# A minibinder against endoribonuclease YbeY

Target, bacterial endoribonuclease YbeY: MSLFINVSGYKLVENKNITLILDSYLPNNLSTNKVSFDIVFVSKAKIQEMNKKYLNKDSATDVLSFALDQDFQTSSNLDQTINLGDVFICREMAKAKEHEINFLIVHGFLHLIGLDHSSLRQSQKWDKIEKKILTDLVIN

Starting binder: MSEVREIRIYDSDDDHRPGSRPRVVYVPVSEPSQDASAREFLERAGIPFDTEAEARAALAALQ

Folding the sequences together gives this model.
Amino acid sequence: MSLFINVSGYKLVENKNITLILDSYLPNNLSTNKVSFDIVFVSKAKIQEMNKKYLNKDSATDVLSFALDQDFQTSSNLDQTINLGDVFICREMAKAKEHEINFLIVHGFLHLIGLDHSSLRQSQKWDKIEKKILTDLVIN
Amino acid sequence: MSEVREIRIYDSDDDHRPGSRPRVVYVPVSEPSQDASAREFLERAGIPFDTEAEARAALAALQ
């Protein structure tokens, strides 16, 4: 298993299964590296502050994703960990929107690996992969 | 380009709007670390740049 998820700001209950499942969806160009990303649980006030600072939006949201570029790691240095980026989650906003924490983690992960759903074609690809991952999480 | 990092920033509230795109920002990194998080790069840089050229100019000024 090449994926490691760093979690801070809240004790995430029962997360070993999600790491194993998400590892199988890593892009092929990362398959020979150790890979990580961060999940950071923050307050409503903090995520609103971040949304204002980085997106110029004075509002809270349930998840903000910061995806790092991936073409940095083309060398043969296979013992170094590639960080995909950060997923900031606000539990209060997730509850208000009735979004499960695992749903938000998957949402952020898909952005970190380079997917989006801003067009009809891209939304169909996103929905297919997202549904498959969420199904795997329920069954496994 | 290894000395300037690109960060794509997504708010889930924007993802469903037609034509919505992430904000793309650029961060100069004078001492690259491959395992550093996006938060660490942004905290060191302060205000990120909207273009790669601006980030490279800022990096050159640090030398």
């Amino acid at each position: 298993m090449s994926l490691f998820i760093n979690v801070s700001g809240y004790k995430l209950v029962e997360n070993k299964n999600i790491t194993l499942i998400l590892d199988s969806y890593l892009p092929n160009n990362l398959s020979t590296n150790k890979v990580s990303f961060d999940i950071v649980f923050v307050s409503k006030a903090k995520i609103q502050e971040m949304n204002k600072k980085y997106l110029n939006k004075d509002s809270a949201t349930d998840v903000l994703s910061f995806a790092l570029d991936q073409d940095f790691q083309t060398s043969s240095n296979l013992d170094q960990t590639i960080n995909l980026g950060d997923v900031f989650i606000c539990r209060e906003m997730a509850k208000a929107k009735e979004h499960e924490i695992n749903f938000l983690i998957v949402h952020g992960f898909l952005h970190l690996i380079g997917l989006d759903h801003s067009s009809l074609r891209q939304s169909q690809k996103w929905d297919k992969i997202e549904k498959k991952i969420l199904t795997d999480l329920v069954i496994n | 380009m290894s000395e300037v990092r690109e960060i794509r920033i997504y708010d889930s509230d924007d993802d469903h709007r037609p034509g919505s795109r992430p904000r793309v920002v650029y961060v100069p990194v004078s001492e690259p670390s491959q395992d550093a998080s996006a938060r660490e790069f942004l905290e060191r840089a302060g205000i990120p740049f909207d273009t790669e050229a601006e980030a490279r100019a800022a990096l050159a000024a640090l030398q």

Every structure and outcome here comes from computation, and none from measured binding.

## The binder's helix and a peripheral loop

Problem: Would G19A with L42M be predicted to mature affinity? The binder's loop residue Gly19 grazes target Ser118, while Leu42, in the helix, packs against target Tyr54 and Phe66.

Solution: No, predicted affinity erodes, and the starting design remains the incumbent. Met42 keeps both aromatic partners and Ala19 only brushes the target, so the contacts leave the loss unexplained.

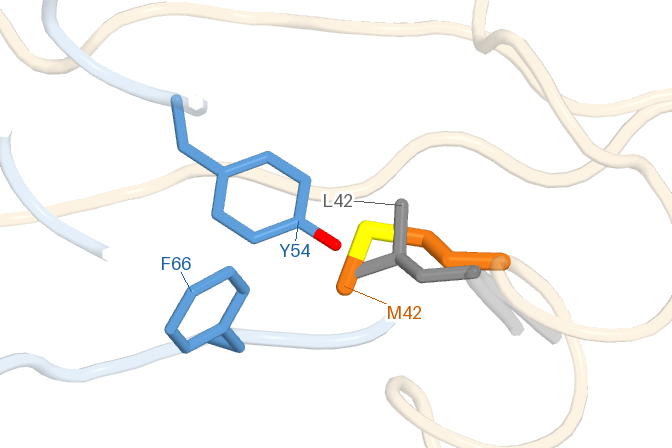
L42M beside target Tyr54 and Phe66, with the old side chain gray, the new one orange and target residues blue. These views use one predicted model apiece and draw its polar contacts as dashes; a bond that most other predictions lack is treated as absent in the text.

Problem: Is G19D a gain, a loss or neutral for predicted binding? Again, the binder's glycine only grazes target Ser118.

Solution: Neutral. Asp19 finds no lasting partner, probably because it lies at the fringe of the interface.

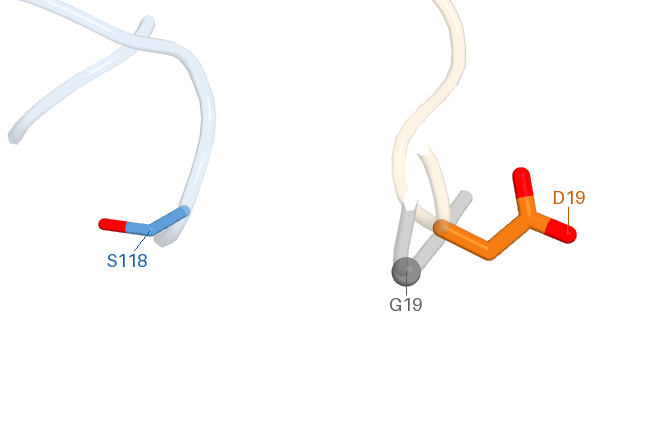
G19D near target Ser118.

Problem: Could you tell me whether R39M improves predicted affinity? In the binder's helix, Arg39 forms a salt bridge with target Asp38, packs against Phe88 and hydrogen-bonds through its backbone to Asp86.

Solution: Yes, predicted affinity improves, and this design becomes the incumbent. Met39 gives up the salt bridge, keeps the other contacts and adds target Tyr54 and Phe66. A flexible, nonpolar side chain likely suits this aromatic patch better than a charge that is costly to bury.

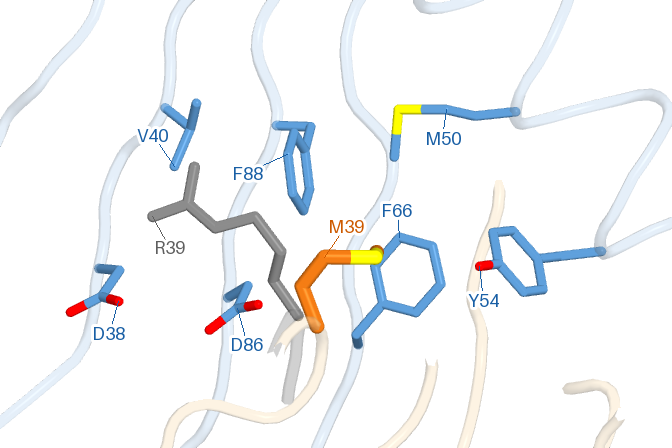
R39M among target Asp38, Tyr54, Phe66, Asp86 and Phe88.

## The first strand and the surrounding loops

Problem: Would I7F with Q34N make the binder better? Its Ile7, on the first strand, packs against target Phe66 and Leu68, and its loop residue Gln34 rests on target Gln80.

Solution: Probably not; the prediction is far worse. Asn34 hydrogen-bonds to target Gln80 and Thr81, but Phe7 loses target Phe66, and binder Phe41 loses target Leu68. The bulky ring may disturb a snug hydrophobic cluster, though the two changes cannot be separated.

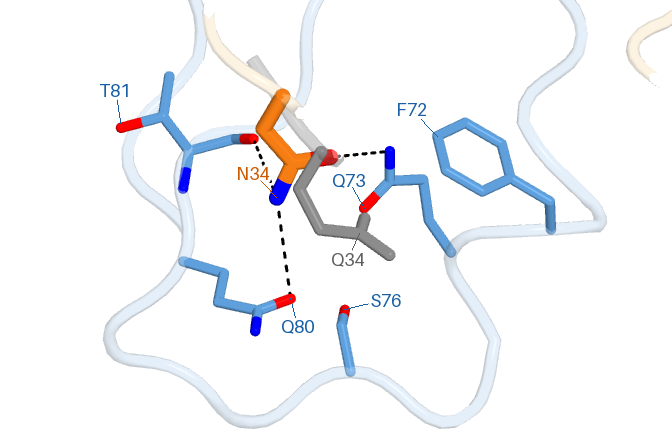
Q34N near target Gln80 and Thr81.

Problem: Would D11S with D35S count as affinity-maturing in the prediction? The binder's strand residue Asp11 hydrogen-bonds to target Asn51 and Thr61, pairs with Lys57 and packs against Thr61 and Leu64. Its loop residue Asp35 makes a backbone hydrogen bond to target Asn83.

Solution: No, predicted affinity stays flat. Ser35 keeps that bond, which needs no particular side chain, while Ser11 only brushes its neighbours.

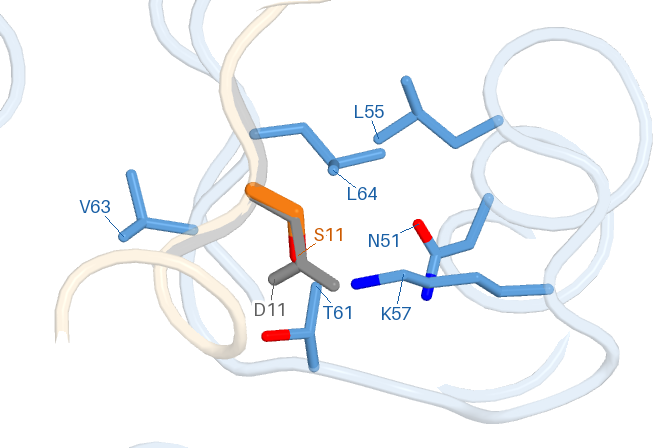
D11S beside target Asn51, Lys57, Thr61 and Leu64.

Problem: How would you label D11S alone for predicted binding: gain, loss or neutral? The incumbent still has Asp11 and its links to target Asn51, Lys57 and Thr61.

Solution: Neutral. Those links disappear with no second change to compensate. Perhaps they only repay the cost of taking aspartate out of water.

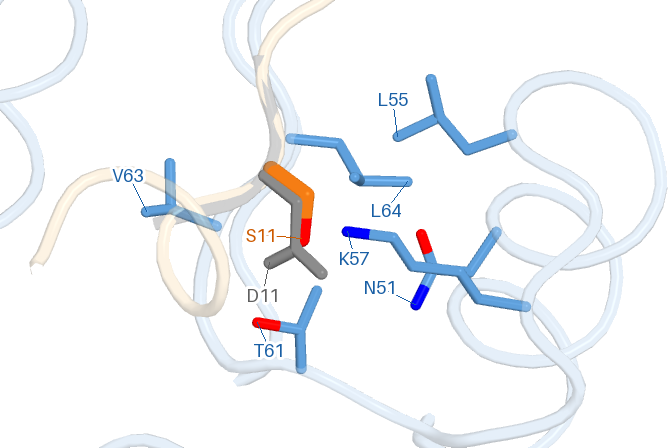
D11S with target Asn51, Lys57 and Thr61.

Problem: Can you say whether S12Y with S20L improves predicted affinity? Just past the binder's strand, Ser12 hydrogen-bonds to target Thr61 and Asp62 and pairs backbones with Val63. Ser20, further along the loop, grazes target His117 and Ser118.

Solution: No, predicted affinity is steady. Tyr12 keeps the backbone bond and packs against target Val63, His99, Phe103 and His107, while Leu20 has no stable contact. The new packing may merely offset serine's lost hydrogen bonds.

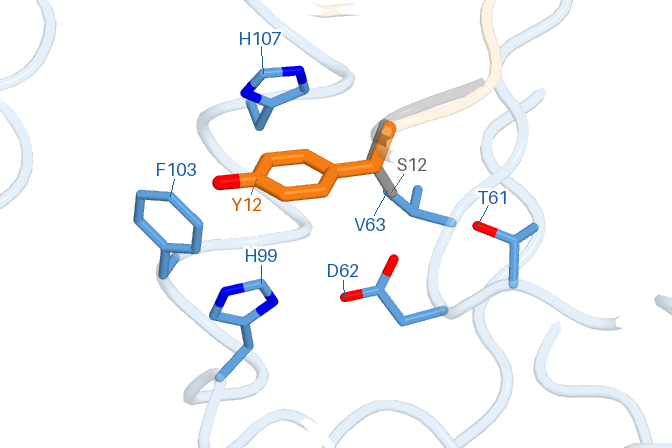
S12Y near target Val63, His99, Phe103 and His107.

Problem: Would E3N with R17K give a better binder? Its Glu3, early in the strand, has no consistent partner, and its loop residue Arg17 brushes target His117.

Solution: Probably not; the prediction looks unchanged. Neither replacement settles on the target, so there is apparently little to win or lose.

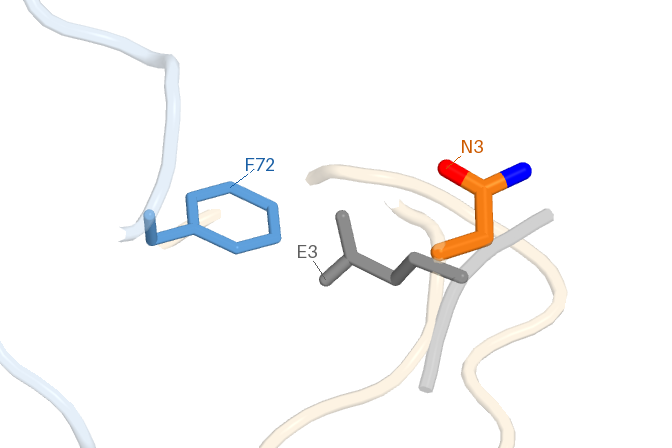
E3N near target Phe72.

Problem: Is Q34R predicted to be an affinity-maturing change? The binder's Gln34 lies against Gln80 in a target loop.

Solution: No, predicted affinity stays level. Arg34 only skims target Gln80, Thr81 and Asn83, suggesting that the glutamine's packing contributes little.

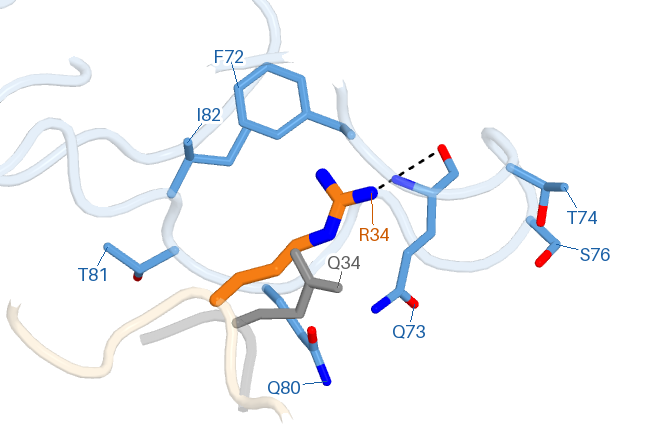
Q34R near target Gln80 and Thr81.

Problem: For predicted binding, is E6K with L42F a gain, a loss or neutral? The binder's strand residue Glu6 packs against and hydrogen-bonds with target Asp69, while Leu42 sits on target Tyr54 and Phe66.

Solution: A large loss. Lys6 keeps the backbone pairing but drops another hydrogen bond to target Asp69, and binder Arg5 loses its contacts there, including a salt bridge. Phe42 keeps both partners. A disturbed strand end or a crowded aromatic patch could be responsible.

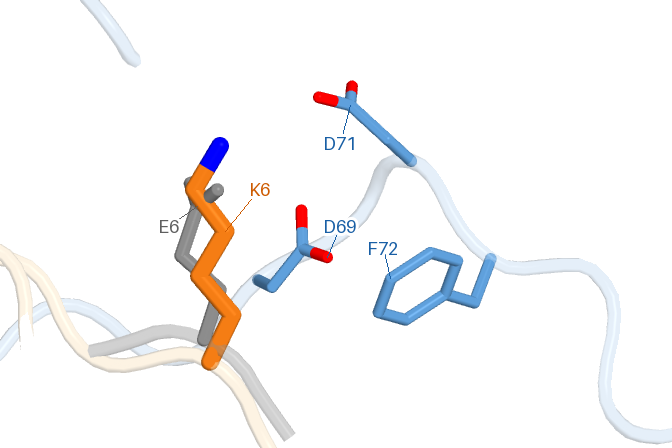
E6K beside target Asp69, Asp71 and Phe72.

## The loops on either side of the aromatic patch

Problem: Would you tell me whether S12R with P48F improves predicted affinity? The binder's Ser12 bonds to target Thr61, Asp62 and Val63, while Pro48, in the loop after the helix, has no regular contact.

Solution: Yes, predicted affinity improves, making this the incumbent. Arg12 keeps the backbone bond and trades serine's other bonds for packing on target Val63, Phe103 and His107. Phe48 reaches target Tyr54. Since Tyr12 packed similarly without benefit, arginine's charge near target Asp62 or the added ring at 48 may be the difference; neither change is tested alone.

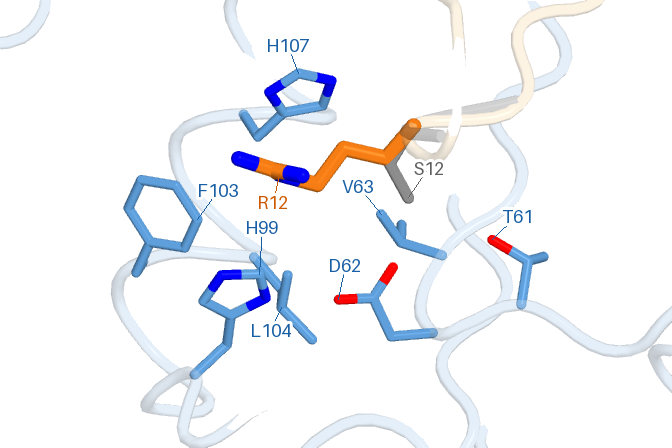
S12R among target Asp62, Val63, Phe103 and His107.

Problem: Would R17Y with S37G make the binder better? Its Arg17 grazes target His117, and Ser37, just before the helix, skims target Asp38, Leu68, Asn83 and Asp86.

Solution: Probably not; the prediction is much the same. Tyr17 and Gly37 also make only glancing contacts, which likely explains the indifference.

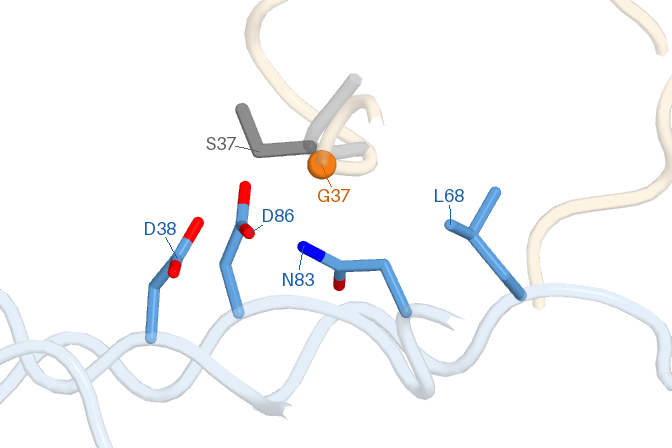
S37G near target Asp38, Leu68, Asn83 and Asp86.

Problem: Would D14N with A36L be expected to mature affinity? In the binder's loops, Asp14 forms a salt bridge with target Lys57, and Ala36 brushes target Leu68 and Asn83.

Solution: No, predicted affinity is flat. Asn14 hydrogen-bonds to the same lysine, so a neutral partner seems sufficient. Leu36 finds no firmer hold than alanine.

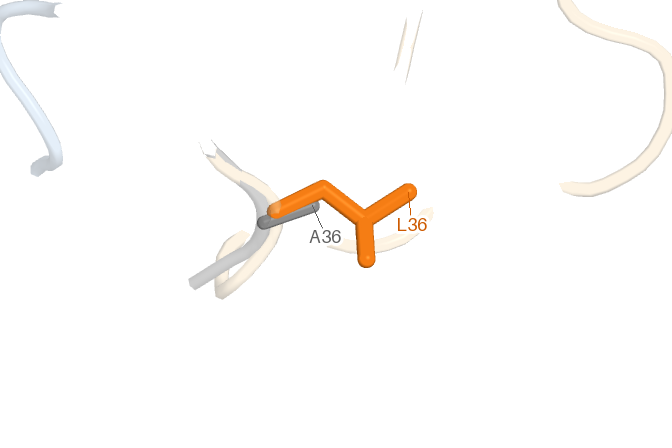
A36L, with no target residue near enough to draw.

## The paired strand and its neighbours

Problem: Is Y10L with L42M a predicted gain, loss or neutral? The binder's strand residue Tyr10 pairs backbones with target Ser65 and packs against Ser65, His111 and Asp116. Leu42 contacts target Tyr54 and Phe66.

Solution: Loss. Leu10 keeps the backbone bond but packs only on target His111, and Met42 loses target Phe66. Binder Asp15 also drops its hydrogen bond to target His111, though it gains one to His117. Thinner packing at either changed position is a plausible cause.

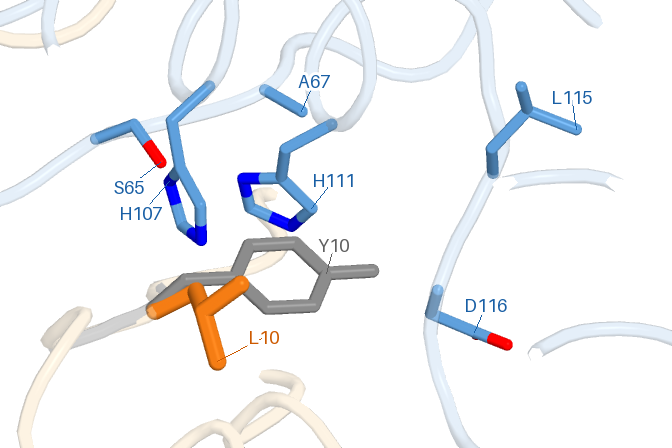
Y10L beside target Ser65, His111 and Asp116.

Problem: Could you say whether S37G alone improves predicted affinity? The incumbent's Ser37 lightly touches target Asp38, Leu68, Asn83 and Asp86.

Solution: No, predicted affinity holds steady. Gly37 skims the same residues, so the hydroxyl appears dispensable.

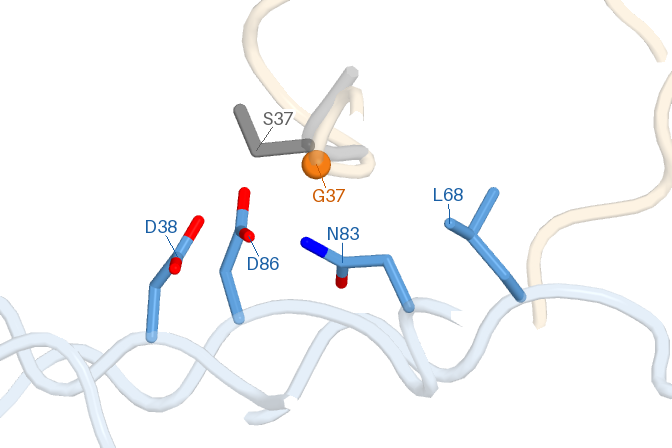
S37G with target Asp38, Leu68, Asn83 and Asp86.

Problem: Would E3Q with I9P improve the binder? In the incumbent's strand, Glu3 now packs against target Phe72, and Ile9 against target Tyr54, Leu55 and Phe66.

Solution: Probably not; the prediction looks worse. Gln3 leaves target Phe72, Pro9 loses target Tyr54, and binder Tyr10 stops packing on target Ser65. Proline lacks a backbone NH and fits strands poorly, making it the likelier, though unproven, cause.

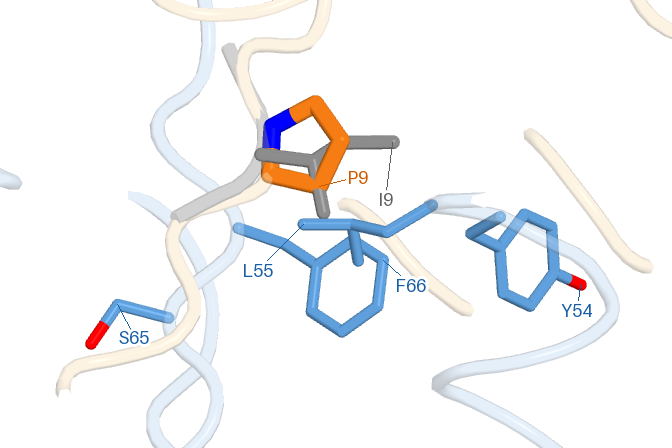
I9P near target Tyr54, Leu55, Ser65 and Phe66.

Problem: Would R12E with R23L be predicted to mature affinity? The binder's Arg12 packs against target Val63, Phe103 and His107. Arg23, on its second strand, hydrogen-bonds to the backbone of target Tyr54 and packs on Leu55.

Solution: No, predicted affinity erodes sharply. Glu12 gains a salt bridge with target Lys97 but loses Phe103 and sits near the like charge of Asp62. Leu23 keeps the packing but loses the hydrogen bond. Repulsion, the missing bond or both may be responsible.

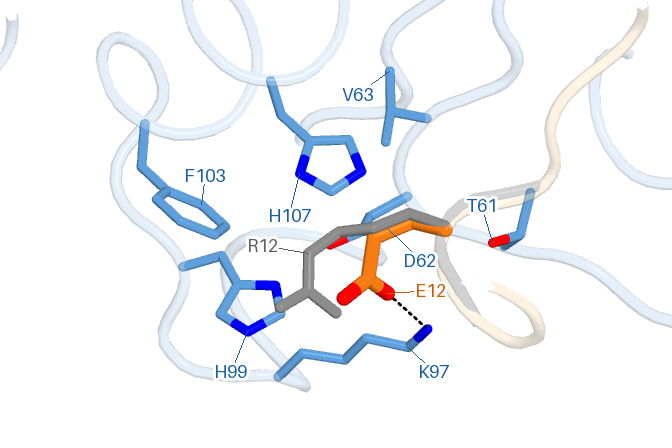
R12E near target Asp62, Lys97, Phe103 and His107.

## The interface as a whole

The best design carries R39M, S12R and P48F, and is predicted to bind far better than the start, with a confidently modelled interface.

Its sequence: MSEVREIRIYDRDDDHRPGSRPRVVYVPVSEPSQDASAMEFLERAGIFFDTEAEARAALAALQ

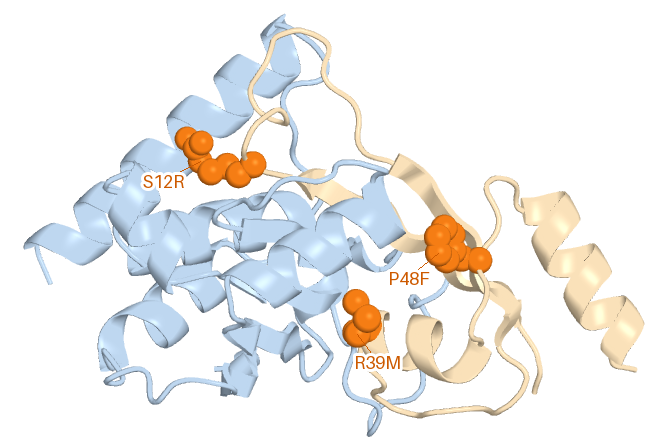
The final complex, with the target pale blue, the binder pale orange and side chains that differ from the start as orange spheres.

The predictions favor a strand that pairs edge to edge with the target, joining binder positions 6, 8, 10 and 12 to target Asp69, Ala67, Ser65 and Val63. Beside it, they favor nonpolar cover for target Tyr54, Leu55, Phe66, Leu68 and Phe88, supplied by binder Ile7, Ile9, Ala38, Met39, Phe41, Leu42 and Phe48. Methionine in place of arginine at 39 is the only improvement isolated as a single change.

Toward the target's histidines, the favored design has an aromatic side chain at 10, a long, positive one at 12 and a hydrogen-bonding aspartate at 15, while Arg23 holds the backbone of target Tyr54. Binder positions 11, 14, 17, 19 and 34 to 37 tolerate some replacements, even where a salt bridge disappears.

The predictions argue against proline within the strand, a bulky ring at 7, lysine at 6, negative charge at 12, and replacing Tyr10, Arg23 or Leu42. Each warning comes from paired changes, so each is tentative.